The binder, a nanobody, covers a surface of ribosomal protein S10 from an unclassified Nitzschia that runs from the end of a helix through a loop onto neighbouring strands. The target sequence may represent one domain of the protein.

Target sequence: MEEIIVNRVRVRIESYNHRSLNFAQKYIINTLKISSKILFINLISLPMTKKIYCVLRSPHVDKDSREHFEIRTHKRILDIYYNSKFNIVNFFDFINLNLSPEIFFRVIAI

Starting binder: QVQLQESGGGLVQPGGSLRLSCAASGSIDVVMLMGWYRQAPGKQREQVATINAWGHTDYADSVKGRFTISRDNAKNTVYLQMNSLKPEDTAVYYCNAIFLDRSDPVDESWGQGTQVTVSS

Predicted structure:
């Protein structure tokens, strides 16, 4: 009896740049959709995190010259359901070579 | 749970055509893959054609160019158009669906099968 074995993997992508993250998300999804062995992709947008930094403009300047900077981290999760015959490792190797350096890419579950 | 209702089998002469239908009903969140398998007497069940959620198809080599699978997502129904039928296509044809159920992440359902007979 022939049976299709379905595997799932979770991928997390993050970036400080919202546009770069959107582009990377679309690139990954569209590249996966080329293969008939990809069954489903579930996209989850995680809450943005924000860090605020207070710095002085000069070492001897008073408190009235302080500046505030904020760093925002945008986050997405992709749950990929695929036929076990699909070589997911080769796909991730390919993607790592082609993603912008602004994208933090991790595989969470195999 | 999820039930698959097959129809369209029968007796046909070589070179003829048949169209199989399979409708999925029940508690379904997402149908990830639907397809057709067949089993001839004394042989193992083999994949004939599958279609994924985006419409990408995969065919057995023995049926390429003769069979066409299609899908109506609104009805959760898959069709198999079988043209240029040959005696070696004689088998019981089974519908299969792989889907997300509300209770489980991944589940699978099979139809009861429909007989296709190709003979003179």
């Amino acid at each position: 009896m022939e049976e299709i074995i379905v595997n799932r993997v979770r991928v997390r992508i993050e970036s400080y740049n919202h546009r770069s993250l959107n582009f990377a998300q679309k690139y990954i999804i569209n590249t996966l959709k080329i293969s008939s062995k990809i069954l489903f992709i579930n996209l989850i947008s995680l809450p943005m995190t924000k860090k605020i930094y207070c710095v002085l403009r000069s070492p001897h300047v008073d408190k009235d010259s302080r500046e505030h900077f904020e760093i925002r981290t945008h986050k997405r999760i992709l749950d990929i359901y695929y036929n076990s015959k699909f070589n997911i490792v080769n796909f991730f190797d390919f993607i790592n070579l082609n993603l912008s350096p602004e994208i933090f890419f991790r595989v969470i579950a195999i | 749970q999820v039930q698959l209702q097959e129809s369209g089998g029968g007796l046909v002469q070589p070179g003829g055509s048949l169209r199989l239908s399979c409708a999925a009903s029940g508690s379904i969140d997402v149908v990830m893959l639907m397809g057709w398998y067949r089993q001839a007497p004394g042989k193992q069940r083999e994949q004939v054609a599958t279609i994924n959620a985006w419409g990408h198809t995969d065919y057995a080599d023995s049926v390429k160019g003769r069979f066409t699978i299609s899908r109506d997502n609104a009805k959760n129904t898959v069709y198999l158009q079988m043209n240029s039928l040959k005696p070696e296509d004689t088998a019981v044809y089974y519908c299969n669906a792989i889907f997300l159920d509300r209770s489980d992440p991944v589940d699978e359902s099979w139809g009861q099968g429909t007989q296709v007979t190709v003979s003179s």

Numbering is sequential along each chain and follows no antibody scheme. Every structure and outcome here reflects a computational prediction, not a laboratory measurement. Each candidate changes the reference, which is the best design up to that point and initially the starting binder.

Candidate 1 carries M32D in CDR1, where methionine rests against the target's Leu39, Phe40 and Tyr81. The complex bearing M32D is likely looser than that of the reference. No reliable binding position emerges, plausibly because a short, charged side chain is costly to bury among hydrophobic groups. The change is dropped.

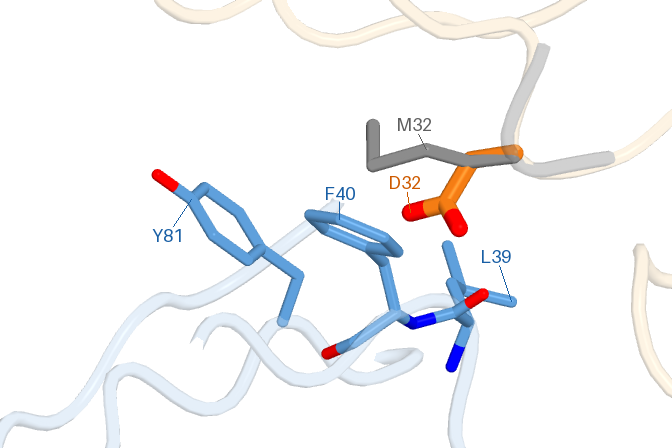
M32D laid onto the earlier design's pose near Leu39, Phe40 and Tyr81, with the old side chain gray, the new one orange and target residues blue. In every panel, a dashed line is a polar contact in that particular model; the text counts only contacts that most of the models share.

Candidate 2 combines N52Y+I98V. In CDR2, Asn52 hydrogen-bonds to the backbone of target Ile38, while Ile98 in CDR3 lies against the target's Ile4 and Val6. Predicted binding moves downward, and the pair is set aside. The binder cannot be placed with confidence. Crowding at position 52 or reduced hydrophobic contact at 98 could each be responsible.

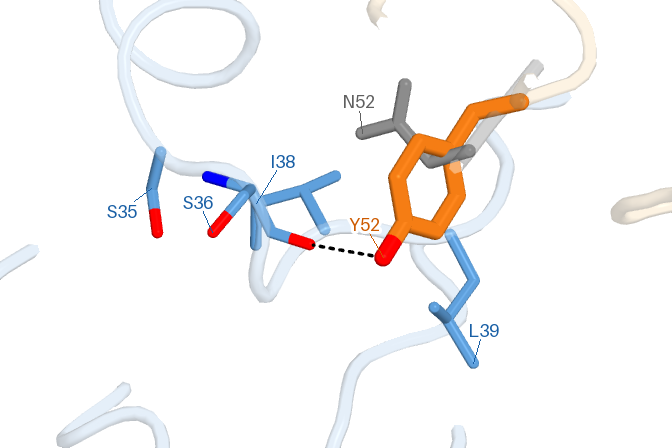
N52Y with target Ser35, Ser36, Ile38 and Leu39.

Candidate 3 introduces H56N. This CDR2 histidine contacts the target's Ile34 and Ser36 and hydrogen-bonds to the Ile34 backbone. The computed verdict for binding is improvement, and the candidate becomes the reference. Asn56 retains only the Ser36 contact, so the contacts do not explain the gain, although a compact amide may fit this loop more easily than a ring.

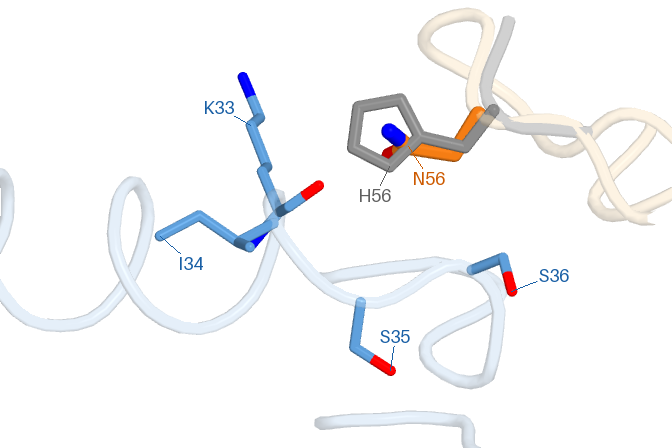
H56N with target Lys33, Ile34, Ser35 and Ser36.

Candidate 4 carries D29R+V106I. Asp29 in CDR1 has no persistent partner, and Val106 in CDR3 meets the target's Val6 and Tyr81. This sequence is predicted to bind more tightly and replaces the reference. Arg29 grazes target Asn42, Ile106 keeps the partners of valine, and binder Asp104 gains a salt bridge to target Arg8. The extra carbon may fill the hydrophobic contact better, but neither change can be credited separately.

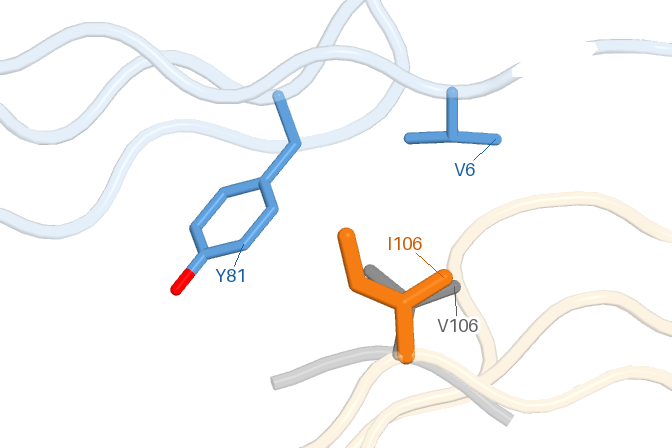
V106I with target Val6 and Tyr81.

Candidate 5 makes W54Y in CDR2, where tryptophan spreads over the target's Lys33 and Ile38 through Ile41. The complex with W54Y is likely tighter, and the change is carried forward. Tyr54 still contacts Lys33 and Phe40 and adds a hydrogen bond to the Ile41 backbone, while the binder's Asp104 salt bridge disappears. An aromatic ring with a hydroxyl seems to suit a strand that offers both hydrophobic side chains and an available backbone.

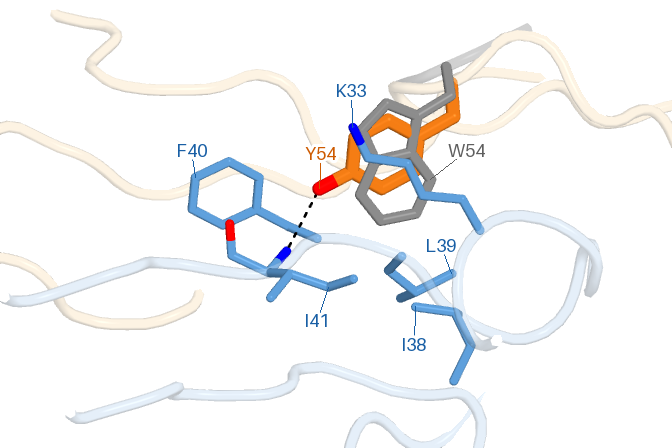
W54Y with target Lys33, Ile38, Leu39, Phe40 and Ile41.

Candidate 6 joins A53I+D58E in CDR2. Ala53 only brushes target Leu39, and Asp58 only brushes target Ser36. Modelled binding moves upward, making this the new reference. Ile53 settles against the target's Phe40, while Glu58 contacts and hydrogen-bonds to Ser36 and forms a salt bridge with Lys37. The bridge from binder Asp104 to target Arg8 returns. Both longer side chains appear to close gaps with matching chemistry, though their shares of the gain are unresolved.

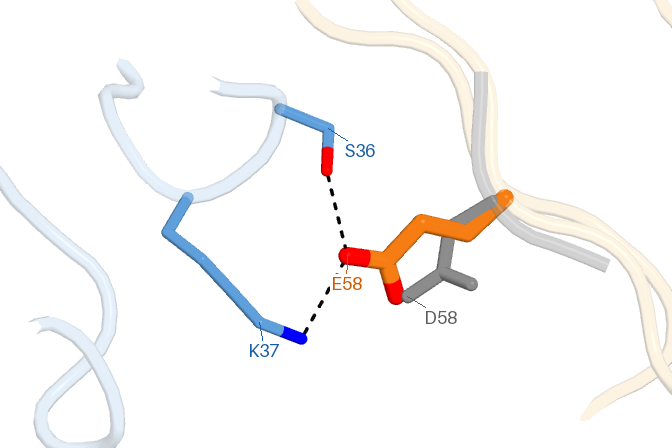
D58E with target Ser36 and Lys37.

Candidate 7 carries T57P+I106P. Thr57 is in marginal contact with target Ser36, and Ile106 sits against the target's Val6 and Tyr81. The predicted verdict is essentially no change, so the reference stands. Both prolines keep their predecessors' contacts, which may explain the tolerance. A hydrogen bond to the target's Ser35 backbone passes from binder Asn56 to Asn52.

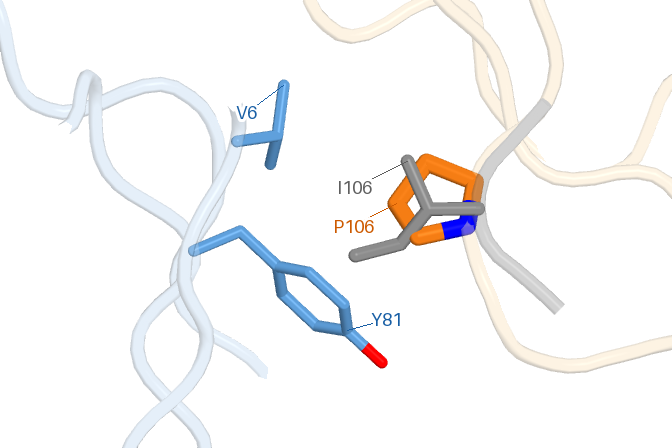
I106P with target Val6 and Tyr81.

Candidate 8 applies I106F to the isoleucine facing the target's Val6 and Tyr81. The sequence is expected to bind far more loosely and is discarded. Its placement on the target becomes uncertain. A site that accepts valine, isoleucine and proline may lack room for a phenyl ring.

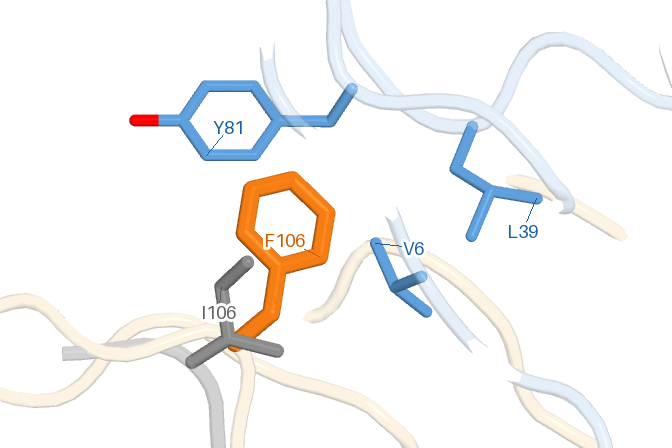
I106F laid onto the earlier design's pose, with target Val6, Leu39 and Tyr81.

Candidate 9 introduces N52R at the asparagine bonded to the backbone of target Ile38. The resulting complex is likely much looser, and the reference is retained. Arg52 hydrogen-bonds to the backbone of the target's Lys33, Ser35 and Ile38 and contacts Ser36, and binder Tyr37 reaches target Met1. However, binder Asn56 loses its Ser36 contact and the bonds to the Lys33 and Ser35 backbone that it makes in the reference. Arginine seems to displace a well-fitted neighbour, so its new bonds bring no net benefit.

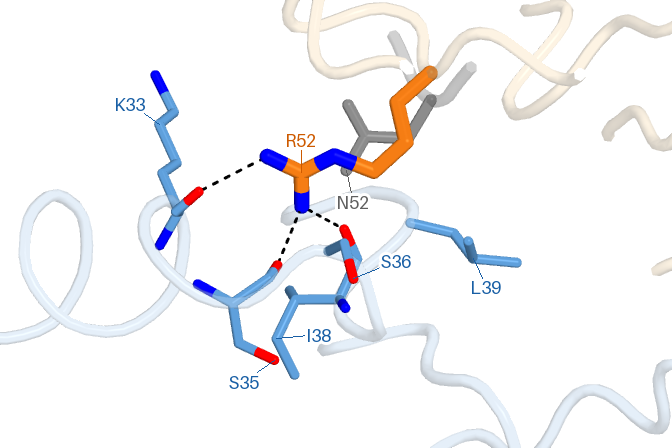
N52R with target Lys33, Ser35, Ser36, Ile38 and Leu39.

Candidate 10 combines M32A+Y54F. Met32 spans the target's Leu39, Phe40 and Tyr81, while Tyr54 contacts Lys33 and Phe40 and bonds to the Ile41 backbone. Predicted binding moves sharply downward, and neither change is kept. Ala32 reaches only Leu39. Phe54 touches Lys33, Ile38 and Ile41 but has no hydroxyl for the hydrogen bond. Both positions lose Phe40, and either change could account for the decline, which a new bond from binder Asn56 to the target's Ile34 backbone does not offset.

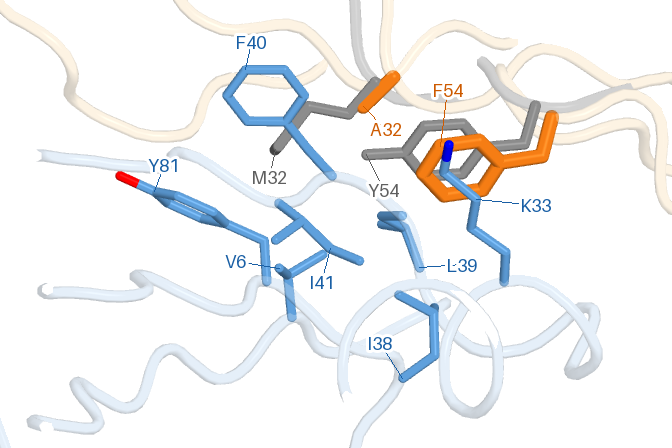
M32A+Y54F with target Lys33, Ile38, Leu39, Phe40, Ile41 and Tyr81.

Candidate 11 carries L33S+N52M. The binder's Leu33 leans on target Leu39, and Asn52 holds the backbone of target Ile38. The computed verdict is severe impairment, leaving the reference in place. Ser33 only skims the target's Ile4 and Leu39, and Met52 skims Ser36, Ile38 and Leu39 without a hydrogen bond. The pair puts a polar group in a hydrophobic contact and a nonpolar group in a polar one, and both mismatches may contribute.

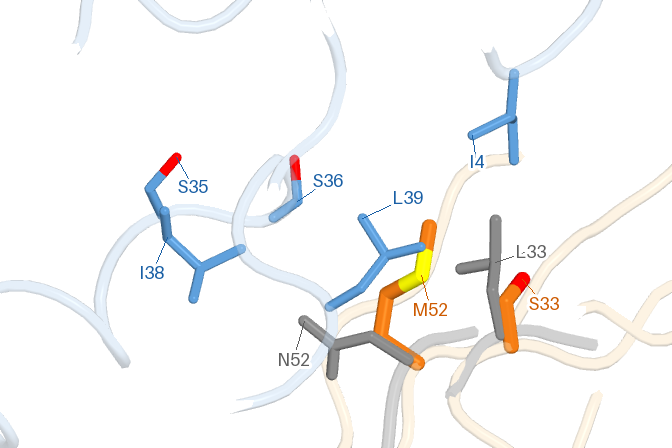
L33S+N52M with target Ile4, Ser35, Ser36, Ile38 and Leu39.

Candidate 12 makes L33Y+N52Q, again at the binder residues that meet the target's Leu39 and Ile38 backbone, respectively. This sequence is predicted to bind far more loosely and is not adopted. No dependable complex is obtained. Glutamine keeps the amide but extends it, and tyrosine is bulkier than leucine, so crowding at either position is plausible.

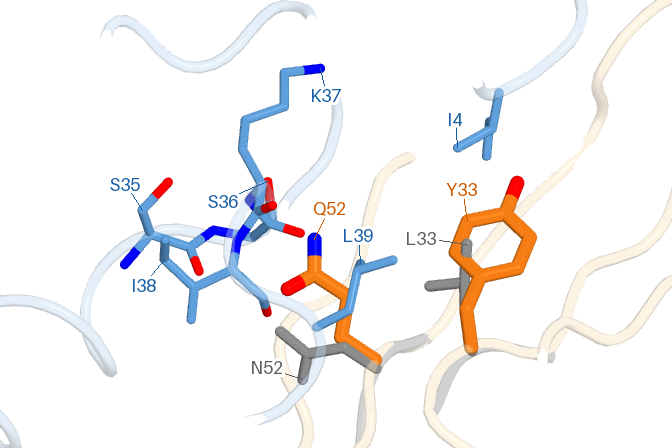
L33Y+N52Q laid onto the earlier design's pose, with target Ile4, Ser36, Ile38 and Leu39.

Candidate 13 introduces N56Y. Asn56 lies along the target's Ser35 and Ser36 and hydrogen-bonds to the backbone of Lys33 and Ser35. The complex bearing N56Y is likely looser, so asparagine stays. Tyr56 contacts Lys33, Ile34 and Ser36 but makes neither bond, although binder Asn52 gains one to the target's Ser36 backbone. Together with the earlier histidine, this suggests that the site prefers a small amide to a ring.

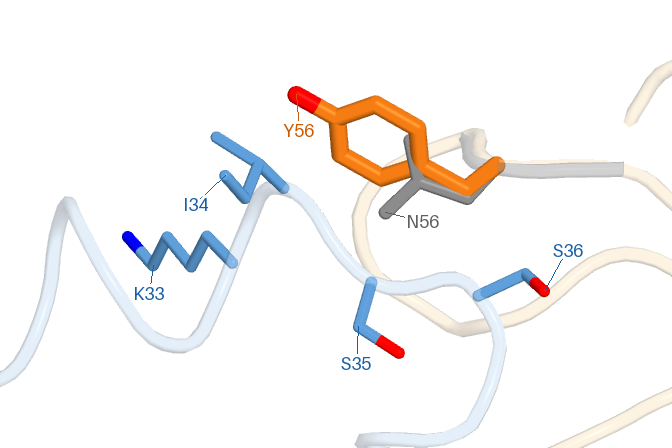
N56Y with target Lys33, Ile34, Ser35 and Ser36.

Candidate 14 carries I106P alone, replacing the isoleucine against the target's Val6 and Tyr81. Modelled binding moves neither appreciably up nor down, and the reference is unchanged. Pro106 keeps both partners and appears to be an adequate compact hydrophobic substitute. Binder Asn56 loses its bonds to the target's Lys33 and Ser35 backbone without evident cost, which argues that those bonds alone do not explain the preference for asparagine.

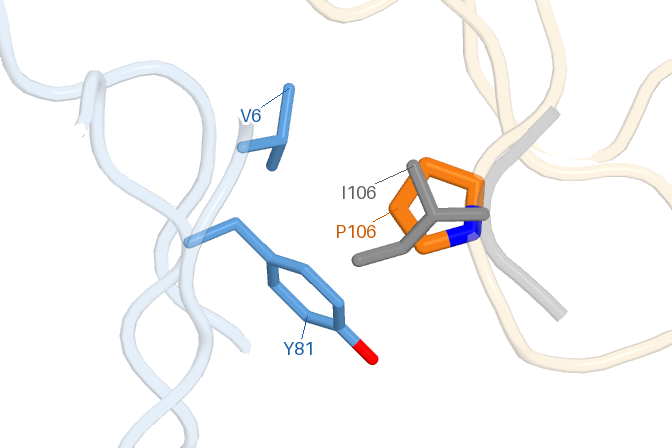
I106P with target Val6 and Tyr81.

Candidate 15 joins I98L+I106F in CDR3. Ile98 covers the target's Ile4 and Val6, and Ile106 covers Val6 and Tyr81. The predicted verdict is impairment, and both isoleucines remain. Leu98 makes only glancing contact with Ile4, Val6 and Leu39, and Phe106 keeps Val6 but loses Tyr81. The bond to the target's Ser35 backbone shifts from binder Asn56 to Asn52. Since I106F is unfavorable alone, the decline need not come from leucine.

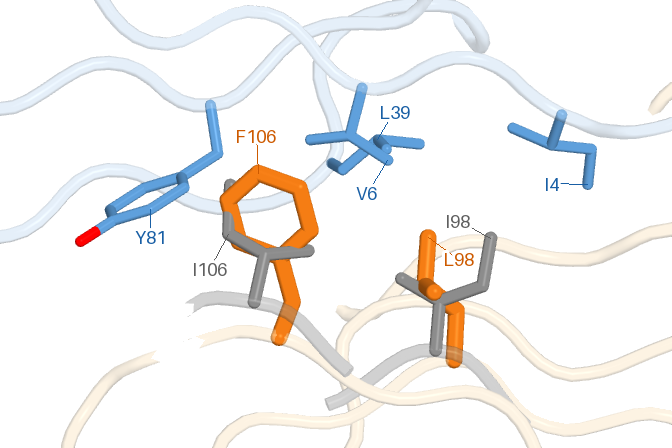
I98L+I106F with target Ile4, Val6, Leu39 and Tyr81.

Candidate 16 applies N52Y alone to the partner of the target's Ile38 backbone. The sequence is expected to bind much more loosely and is rejected. Tyr52 rests on target Leu39 and makes no backbone bond. Binder Asn56 also loses its bond to target Lys33, and Glu58 lets go of target Ser36. Like arginine, the larger side chain seems to disturb the surrounding CDR2 contacts.

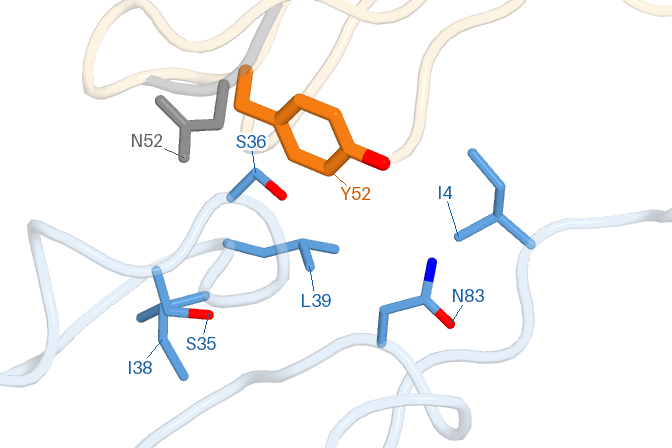
N52Y with target Ser35, Ser36, Ile38 and Leu39.

Candidate 17 combines E58W+D104E. Glu58 engages the target's Ser36 and Lys37, and Asp104 pairs with target Arg8. This complex is likely far looser, and the reference holds. The binder's position is no longer well defined. Tryptophan removes the charge that complements Lys37 and adds bulk, while glutamate keeps the charge at 104 but lengthens its reach. The two effects cannot be separated.

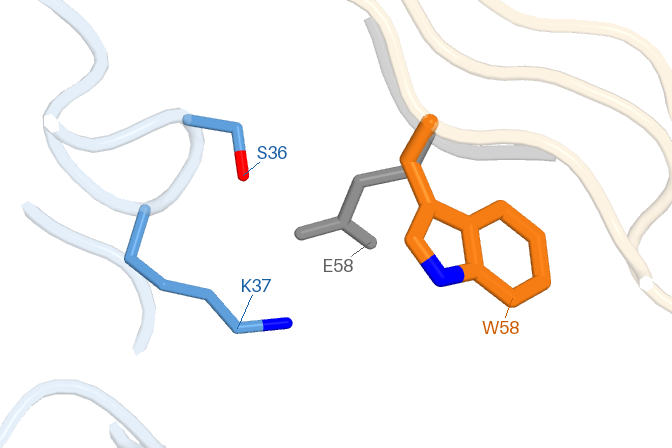
E58W laid onto the earlier design's pose, with target Ser36 and Lys37.

The best design overall is candidate 6, which differs from the start by D29R+A53I+W54Y+H56N+D58E+V106I. It is predicted to bind far better than the starting binder, with moderate confidence in the modelled interface.

Final binder: QVQLQESGGGLVQPGGSLRLSCAASGSIRVVMLMGWYRQAPGKQREQVATINIYGNTEYADSVKGRFTISRDNAKNTVYLQMNSLKPEDTAVYYCNAIFLDRSDPIDESWGQGTQVTVSS

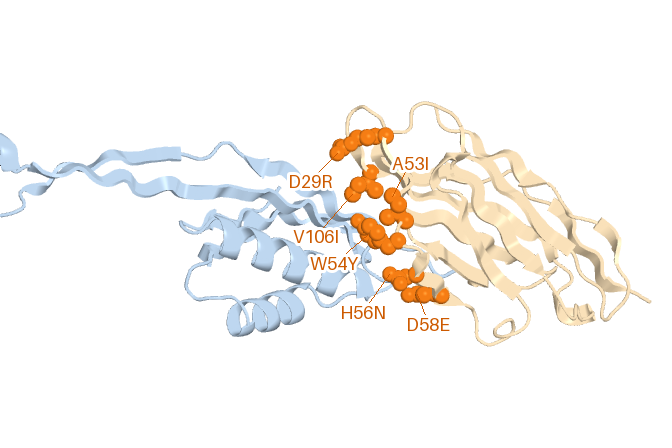
The whole final complex, with the target pale blue, the binder pale orange and the side chains that differ from the start as orange spheres.

The predictions favor a binder that covers this target's strands with hydrophobic side chains and meets its loop with well-sized polar ones. The target's Leu39, Phe40 and Tyr81 are covered by the binder's Met32 together with Val30, Leu33, Ile53 and Leu100, although positions 30 and 100 are never varied. Binder Ile98 lies over target Ile4 and Val6, and position 106 suits a compact nonpolar residue, isoleucine or proline, against Val6 and Tyr81. At binder position 54, tyrosine offers both a ring for target Phe40 and a hydrogen bond to the Ile41 backbone.

Along the target's Lys33 to Ile38, the predictions favor asparagine at binder positions 52 and 56. Position 52 appears especially restrictive, since every candidate with a larger residue there fares worse. The binder's Glu58 and Asp104 complement the target's Lys37 and Arg8, though neither is tested in isolation. The predictions disfavor a negative charge at binder position 32, bulk at 52, and aromatic rings at 56 or 106, as well as new contacts that come at the expense of those their neighbours already make.